The target was a bacterial protein of the PqqD family, and the binder was an antibody Fv, a pair of heavy-chain and light-chain variable domains.

Target sequence: MTPTLNHRPVRATTVTTSMVGEEAVLLQPDHGQIKVLNDVGARVWQLADGTRTVRSIVAEICLEYEVEQERAEADTLAFIADLEAKSLLMLEPSAHPGEAASGDP

Starting design: VH: QVQLVQSGAEVKKPGASVKVSCKASGYNVGSSHVNWVRQAPGQGLEWMGLIFSNFDVINYAQKLQGRVTMTTDTSTSTAYMELRSLRSDDTAVYYCAREIPRRPKAYWGQGTLVTVSS VL: DIQMTQSPSSLSASVGDRVTITCKASQNIDDYLGWYQQKPGKAPKRLIYSASKLLSGVPSRFSGSGSGTEFTLTISNLQPEDFATYYCQQAKNRPLTFGQGTKLEIK

A model of the two together, with the target as the first chain:
Amino acid sequence: MTPTLNHRPVRATTVTTSMVGEEAVLLQPDHGQIKVLNDVGARVWQLADGTRTVRSIVAEICLEYEVEQERAEADTLAFIADLEAKSLLMLEPSAHPGEAASGDP
Amino acid sequence: QVQLVQSGAEVKKPGASVKVSCKASGYNVGSSHVNWVRQAPGQGLEWMGLIFSNFDVINYAQKLQGRVTMTTDTSTSTAYMELRSLRSDDTAVYYCAREIPRRPKAYWGQGTLVTVSS
Amino acid sequence: DIQMTQSPSSLSASVGDRVTITCKASQNIDDYLGWYQQKPGKAPKRLIYSASKLLSGVPSRFSGSGSGTEFTLTISNLQPEDFATYYCQQAKNRPLTFGQGTKLEIK
Repeated sequence: MTPTLNHRPVRATTVTTSMVGEEAVLLQPDHGQIKVLNDVGARVWQLADGTRTVRSIVAEICLEYEVEQERAEADTLAFIADLEAKSLLMLEPSAHPGEAASGDP
Repeated sequence: QVQLVQSGAEVKKPGASVKVSCKASGYNVGSSHVNWVRQAPGQGLEWMGLIFSNFDVINYAQKLQGRVTMTTDTSTSTAYMELRSLRSDDTAVYYCAREIPRRPKAYWGQGTLVTVSS
Repeated sequence: DIQMTQSPSSLSASVGDRVTITCKASQNIDDYLGWYQQKPGKAPKRLIYSASKLLSGVPSRFSGSGSGTEFTLTISNLQPEDFATYYCQQAKNRPLTFGQGTKLEIK
């Protein structure tokens, strides 16, 4: 599935997350997968709790890190697509598309 | 090189409004967030709110909700903070700041003294 | 709102001393903590981000530690220019909140 800025990513419940410093280590026991996320990726992962659109996640990343908006949008969408393809997270459509436009992260 | 330059000191009476400007150079004011922080004489720092206009993000401190408005003008690369219905306890130095929490980048304006007295 | 409590509120020390300032958050902020120095009549200057990482140009005698709810700023080999007020600030959740400040006076 191709993620959009209006999707709400949510972590799969089968993934165990451990933080090592600012990085995250994801373990999916059923697949034997280990994936290491850098500091920005780990933050995107933490924010992917089903309560935020991708747009809201991108806004937080740009606020917390020095990242140009268009690059942050592209990199976050590509990252979420990769995690979804590996079954580490799921994409839910926004039930309230205007919710992200209200400026509430 | 990033720089934030604020408007000059102001003296106001209770009930009036003040609008402090913060000119950003070295970047587009809308492409990053601007924090507003104030400090009453002899007191600590108080966060007032932030604006990140490219994302339409505006958050105000609860105690100021309804009295404060933060805006940007991208044509002049300037952020504004307007505080209405001024009281004597609004006497403070007002700072604009670009703070990147997860990176070694922090830029502060020089401060604007606003004195509210009858 | 996350409350940030600093201690001590003031502190006197001599040049060459090692001083420690603590900051407690009312809830977990991970390592979303900054330390600031402010001299009279000047804007605050950030010294430390992410609890322990120094900004460029900050002397290595400054160090930060902690995560979760308890954090420490340490200044080793105290210098005359270190006279200032120090603030912690959390950036985990809005509203961003500052500690009450610690005034460091040099004997």

The site was mostly helical and strongly acidic. On the target, a nonpolar patch of V58, A59, C62 and L63 lay among E60, E64, Y65 and Q69, with D39 and R43 nearby and E22 and E66 in loops. Residues are numbered sequentially along each chain, not by an antibody convention. All structures and binding effects described here were computed, not measured in a laboratory. Each variant was made from, and compared with, the best design so far, called the baseline.

The first replacement was D to N at light-chain position 31, in CDR-L1, where the aspartate sat close to the like charge of target E22. This variant was predicted to bind more strongly and became the baseline. N31 hydrogen-bonded to E22, so a repulsion had probably become an attraction, although a few contacts elsewhere were lost.

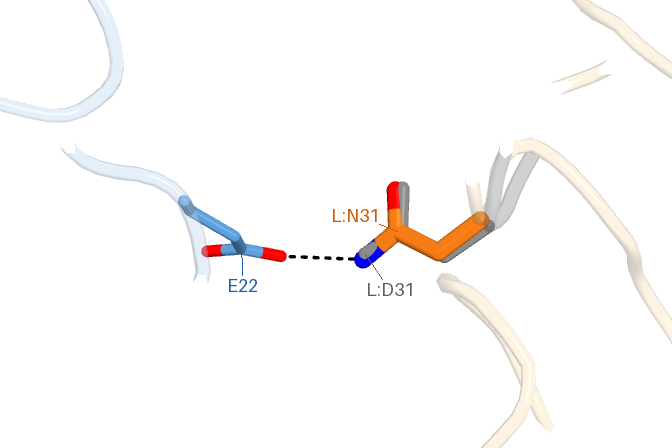
Light-chain D to N at position 31 beside target E22, with the old side chain gray, the new one orange and the target blue. Each close-up shows one of several predicted models, with close polar atoms joined by dashes; the text goes by what most predictions agree on, which may be fewer bonds.

Next came K to P at heavy-chain position 105, in CDR-H3, where the lysine lay against target E66 and formed a salt bridge with it. The variant was predicted to bind far less tightly than the baseline. No reliable pose emerged, so contacts could not explain the result; lost charge and proline's constrained backbone were both plausible causes.

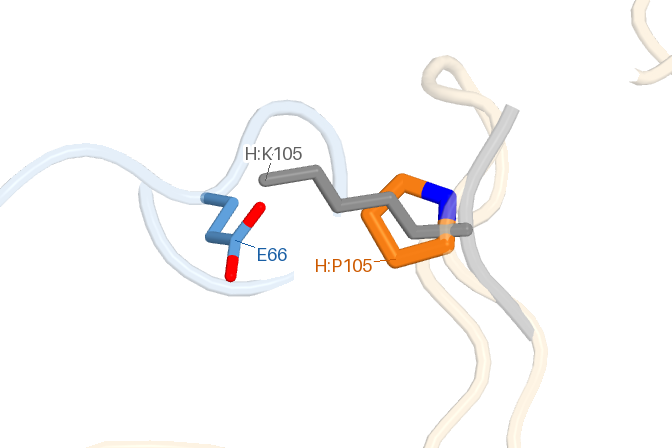
Heavy-chain K to P at position 105, laid onto the earlier design's pose, with target E66.

R to Q at light-chain position 94, in CDR-L3, replaced an arginine that formed a salt bridge with target E60. Predicted binding was greatly diminished. Q94 only grazed target L63, suggesting that a shorter, neutral side chain could not stand in for the charge pair.

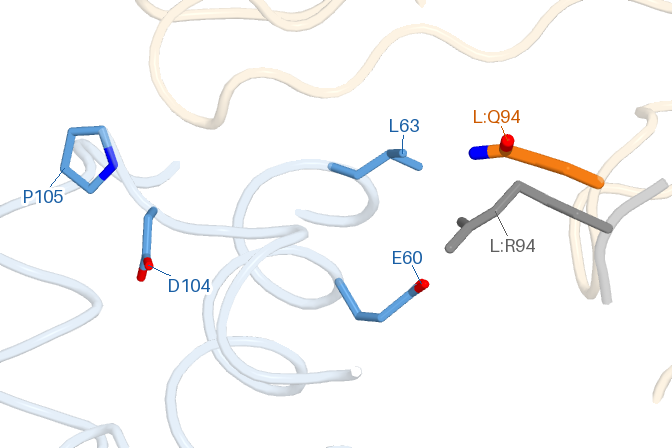
Light-chain R to Q at position 94, with target E60 and L63 among the residues drawn.

I to L at heavy-chain position 100 changed a CDR-H3 residue resting on target Y65 and E66. With this replacement, computed binding stayed about flat. L100 kept both contacts and added target E64, but rearranging a nonpolar side chain of the same size apparently offered little.

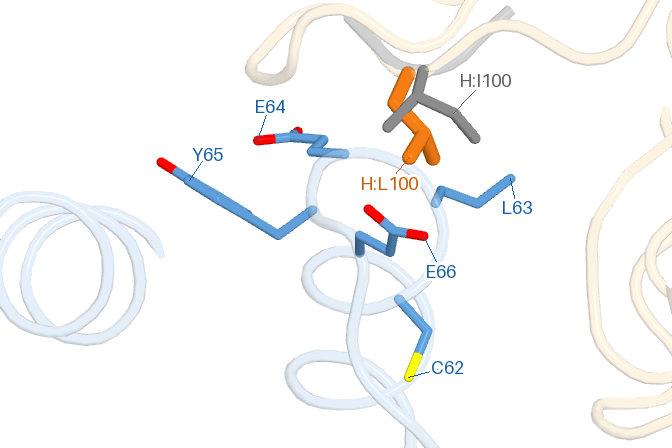
Heavy-chain I to L at position 100, with target residues C62 through E66.

F to M at heavy-chain position 52, in CDR-H2, replaced a ring that packed against target C62 and L63. The modelled interaction roughly matched that of the baseline. M52 touched target A59 and L63, so a flexible hydrophobic side chain seemed to cover this patch about equally well. The baseline kept F52.

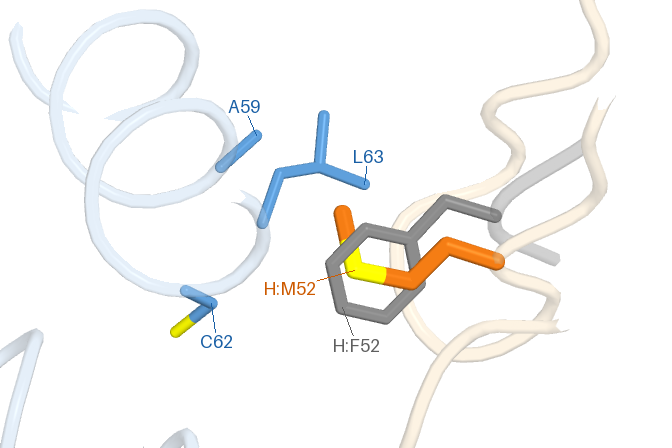
Heavy-chain F to M at position 52, with target A59, C62 and L63.

Y to W at light-chain position 32, in CDR-L1, replaced a tyrosine that leaned on target R43 and hydrogen-bonded to it. The predicted effect was an improvement, and W32 joined N31 in the baseline. The tryptophan gave up the hydrogen bond but packed against both target R43 and E64. Its broader ring, a good partner for arginine's flat cationic group, probably more than repaid the loss.

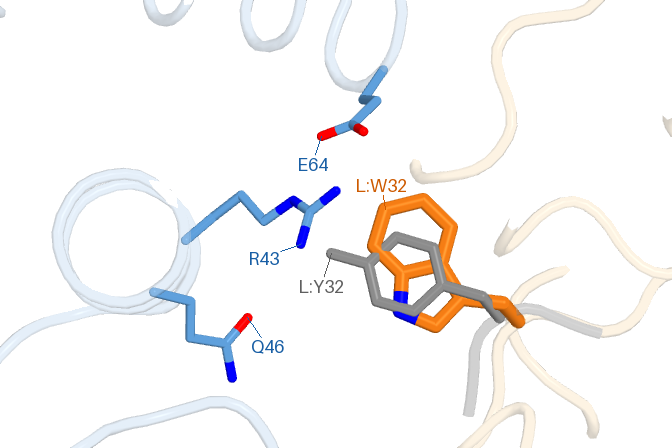
Light-chain Y to W at position 32, with target R43, Q46 and E64.

K to P at heavy-chain position 105 was evaluated on this baseline, where the lysine still paired with target E66. The variant was predicted to bind more weakly. P105 touched E66 but could form no salt bridge, which pointed to the charge as the important feature.

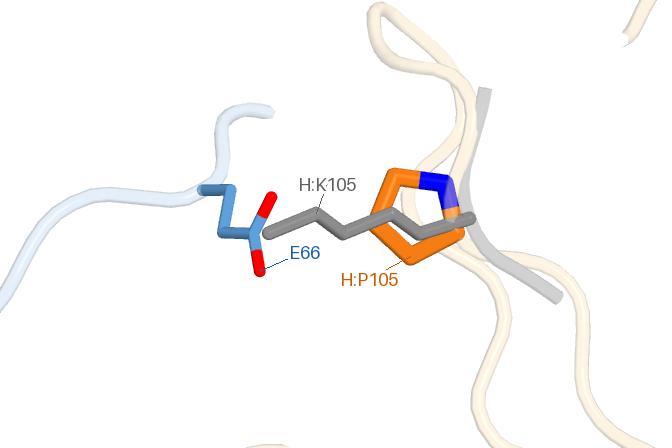
Heavy-chain K to P at position 105, with target E66.

P to R at heavy-chain position 101, in CDR-H3, replaced a proline nestled against target E64. This variant was expected to bind much less tightly than the baseline. R101 still touched E64, without a salt bridge, so the contacts did not explain the drop. The proline may have held the loop in a shape that positioned its neighbors.

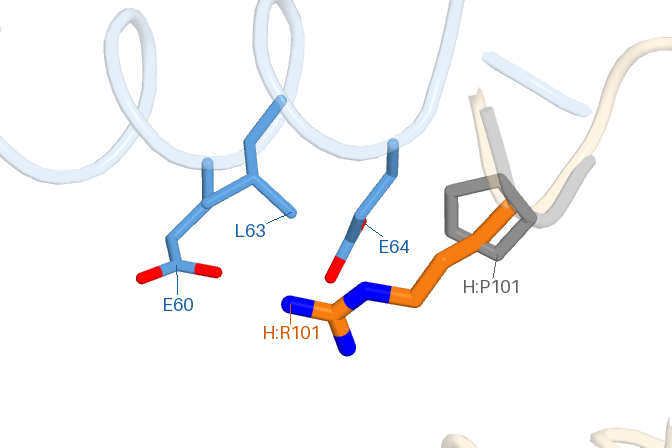
Heavy-chain P to R at position 101, with target E60, L63 and E64.

R to N at heavy-chain position 98 altered the base of CDR-H3, where the baseline's arginine formed a salt bridge with target E66. Predicted binding was essentially preserved. N98 made no consistent target contact, so that bridge appeared dispensable, perhaps because heavy-chain K105 already paired with E66.

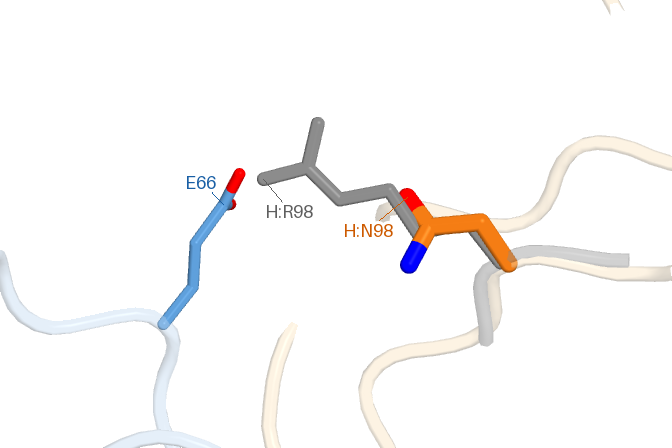
Heavy-chain R to N at position 98, with target E66.

R to H at heavy-chain position 98 replaced the same partner of target E66. Computed binding stayed roughly level. H98 only brushed E66, again suggesting that the arginine's bridge contributed little.

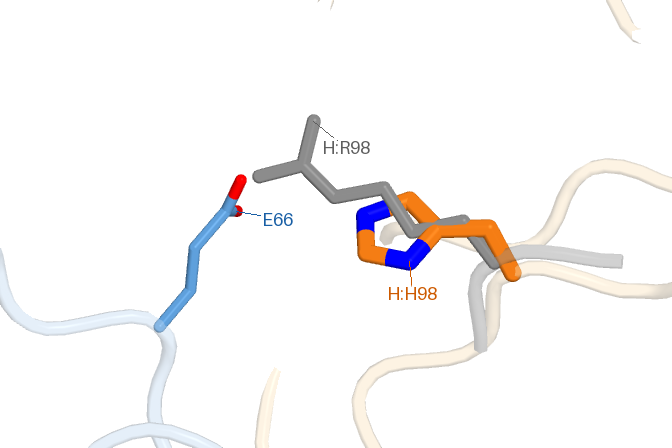
Heavy-chain R to H at position 98, with target E66.

I to F at heavy-chain position 100 put a ring where isoleucine touched target Y65 and E66. Carrying it, the binder formed a stronger predicted interaction, and this variant became the baseline. F100 lay against target L63, E64 and E66. Elsewhere, heavy-chain F55 gained contact with target R55, while heavy-chain L50 left target L63 and heavy-chain R98 lost its salt bridge. Since leucine had also reached E64 without benefit, the gain more likely came from the larger aromatic surface and its reach to L63.

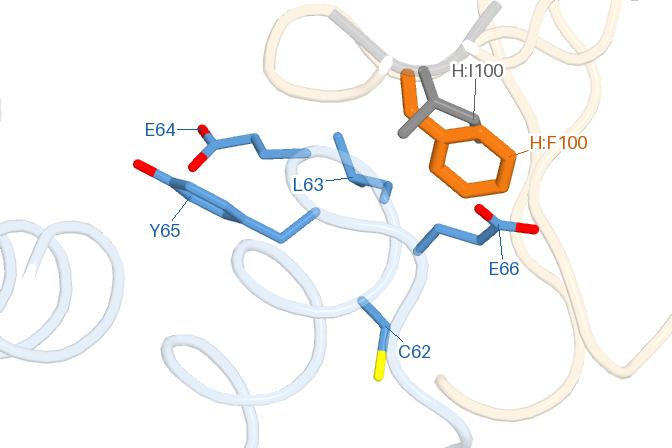
Heavy-chain I to F at position 100, with target residues C62 through E66.

K to P at heavy-chain position 105 was then applied with F100 in place, again replacing the lysine paired with target E66. The predicted effect on binding was a reduction. P105 stayed against E66 without the salt bridge, and heavy-chain F100 shifted from target L63 to Y65. Lost charge remained a likely cause, possibly compounded by a change in loop shape.

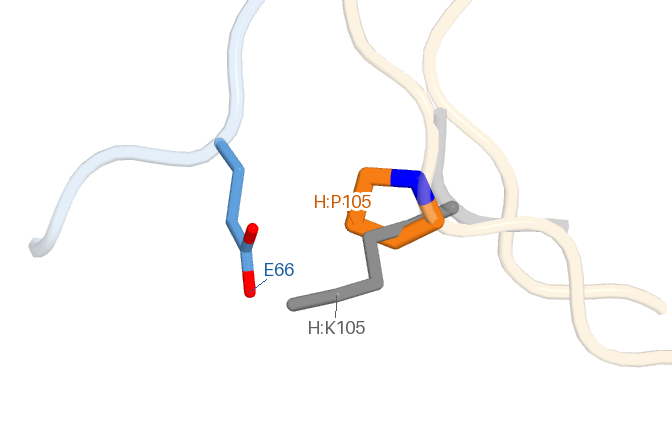
Heavy-chain K to P at position 105, with target E66.

P to D at heavy-chain position 104 changed a CDR-H3 residue with no lasting target contact. The variant was predicted to bind about as strongly as the baseline. D104 also stayed clear of the target, which may explain why an added negative charge was tolerated at an acidic site.

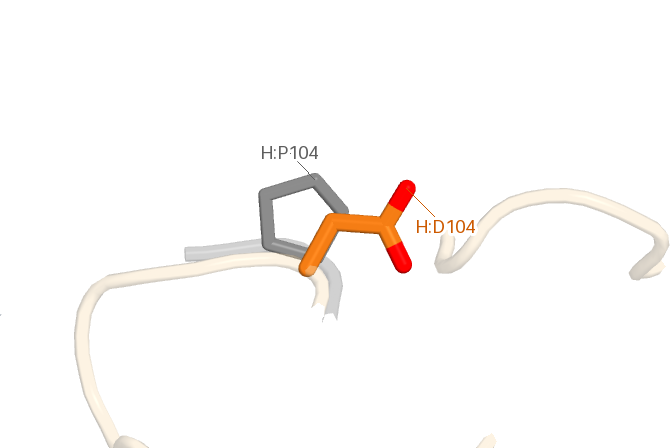
Heavy-chain P to D at position 104, with no target residue near enough to draw.

R to Y at heavy-chain position 98 replaced an arginine that by now only skimmed target E66. This variant was expected to bind about as tightly as the baseline. Y98 had no persistent contact, and like the other replacements here it suggested a position of little importance to the interface.

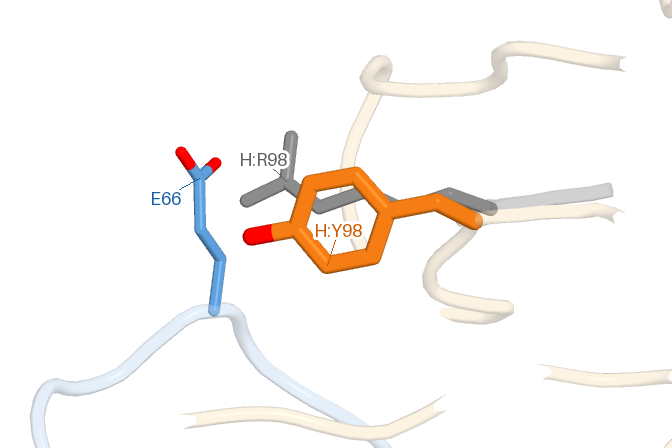
Heavy-chain R to Y at position 98, with target E66.

R to N at heavy-chain position 103, in CDR-H3, replaced an arginine that formed a salt bridge with target D39 and rested on target Y65. Predicted binding was diminished. N103 kept Y65, touched target E66 and hydrogen-bonded to its backbone, while heavy-chain F100 moved from target L63 to Y65. The new contacts, including those regained by heavy-chain L50 and R98, apparently did not make up for losing the bridge to D39.

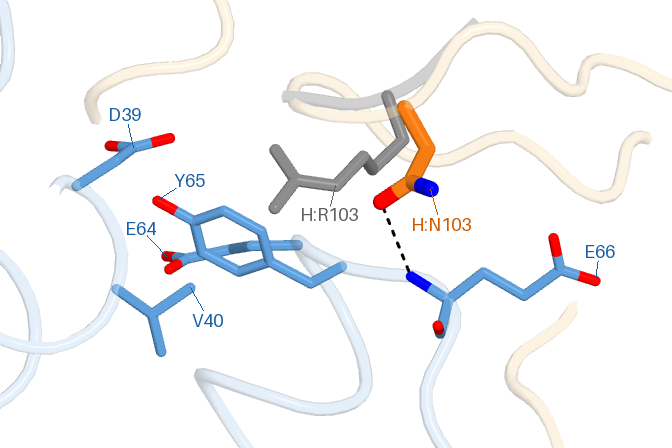
Heavy-chain R to N at position 103, with target D39, V40, E64, Y65 and E66.

R to K at heavy-chain position 102 changed a busy CDR-H3 residue. The arginine packed against target E22, E64 and Y65, with a salt bridge to E22 and a backbone-to-backbone hydrogen bond to E64. With lysine there, computed binding held about steady. K102 retained the bridge, the hydrogen bond and the Y65 contact, probably the parts that mattered.

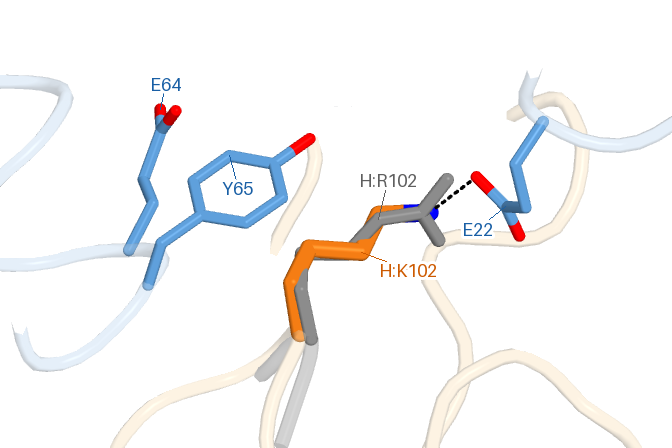
Heavy-chain R to K at position 102, with target E22, E64 and Y65.

K to R at heavy-chain position 105 exchanged the lysine paired with target E66 for another cation. The modelled interaction was on a par with the baseline's. R105 kept both the packing and the salt bridge, consistent with a need for positive charge more than for lysine itself.

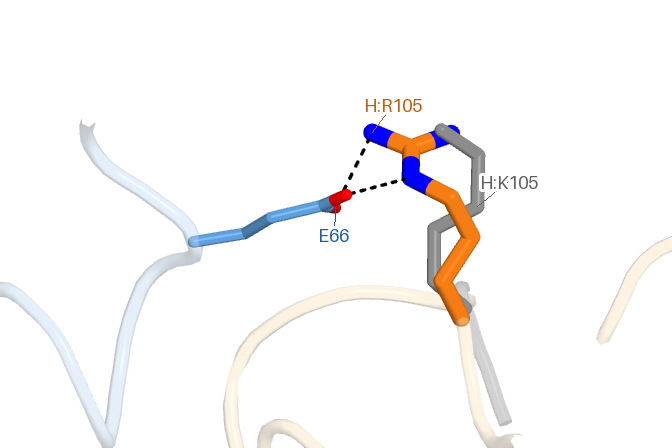
Heavy-chain K to R at position 105, with target E66.

The best design overall carried D to N at light-chain position 31, Y to W at light-chain position 32 and I to F at heavy-chain position 100. It was predicted to bind far better than the starting design, with a confidently modelled interface.

Final design: VH: QVQLVQSGAEVKKPGASVKVSCKASGYNVGSSHVNWVRQAPGQGLEWMGLIFSNFDVINYAQKLQGRVTMTTDTSTSTAYMELRSLRSDDTAVYYCAREFPRRPKAYWGQGTLVTVSS VL: DIQMTQSPSSLSASVGDRVTITCKASQNIDNWLGWYQQKPGKAPKRLIYSASKLLSGVPSRFSGSGSGTEFTLTISNLQPEDFATYYCQQAKNRPLTFGQGTKLEIK

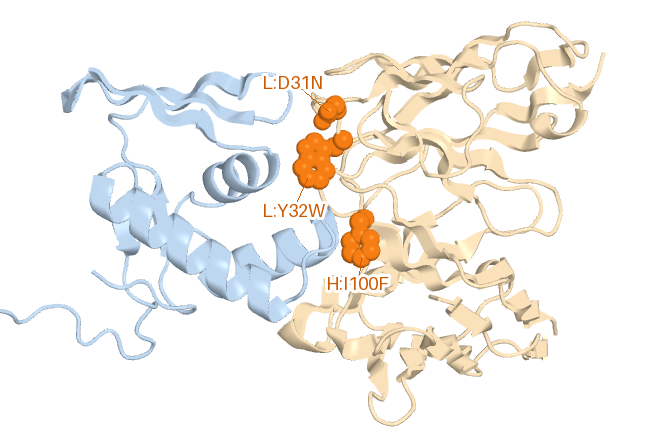
The whole final complex, with the target pale blue, the binder pale orange and the side chains that differ from the start as orange spheres.

Taken together, the predictions favored a binder that met this target's acidic residues with well-placed positive charges: light-chain R94 for target E60, heavy-chain R103 for target D39, and either K or R at heavy-chain positions 102 and 105 for target E22 and E66, respectively. Near E22, which light-chain K53 also bridged, they favored a neutral hydrogen-bonding side chain over an acid at light-chain position 31.

They also favored broad aromatic rings, with W at light-chain position 32 against target R43 and E64, and F at heavy-chain position 100 reaching target L63. Heavy-chain F52 and F55 covered the nonpolar patch, and methionine served about equally at position 52. Heavy-chain positions 98 and 104 tolerated the replacements tried. The changes to avoid, by these predictions, were removing the charge at light-chain position 94 or heavy-chain position 103, placing proline at heavy-chain position 105, and trading heavy-chain P101 for arginine, even against so acidic a surface.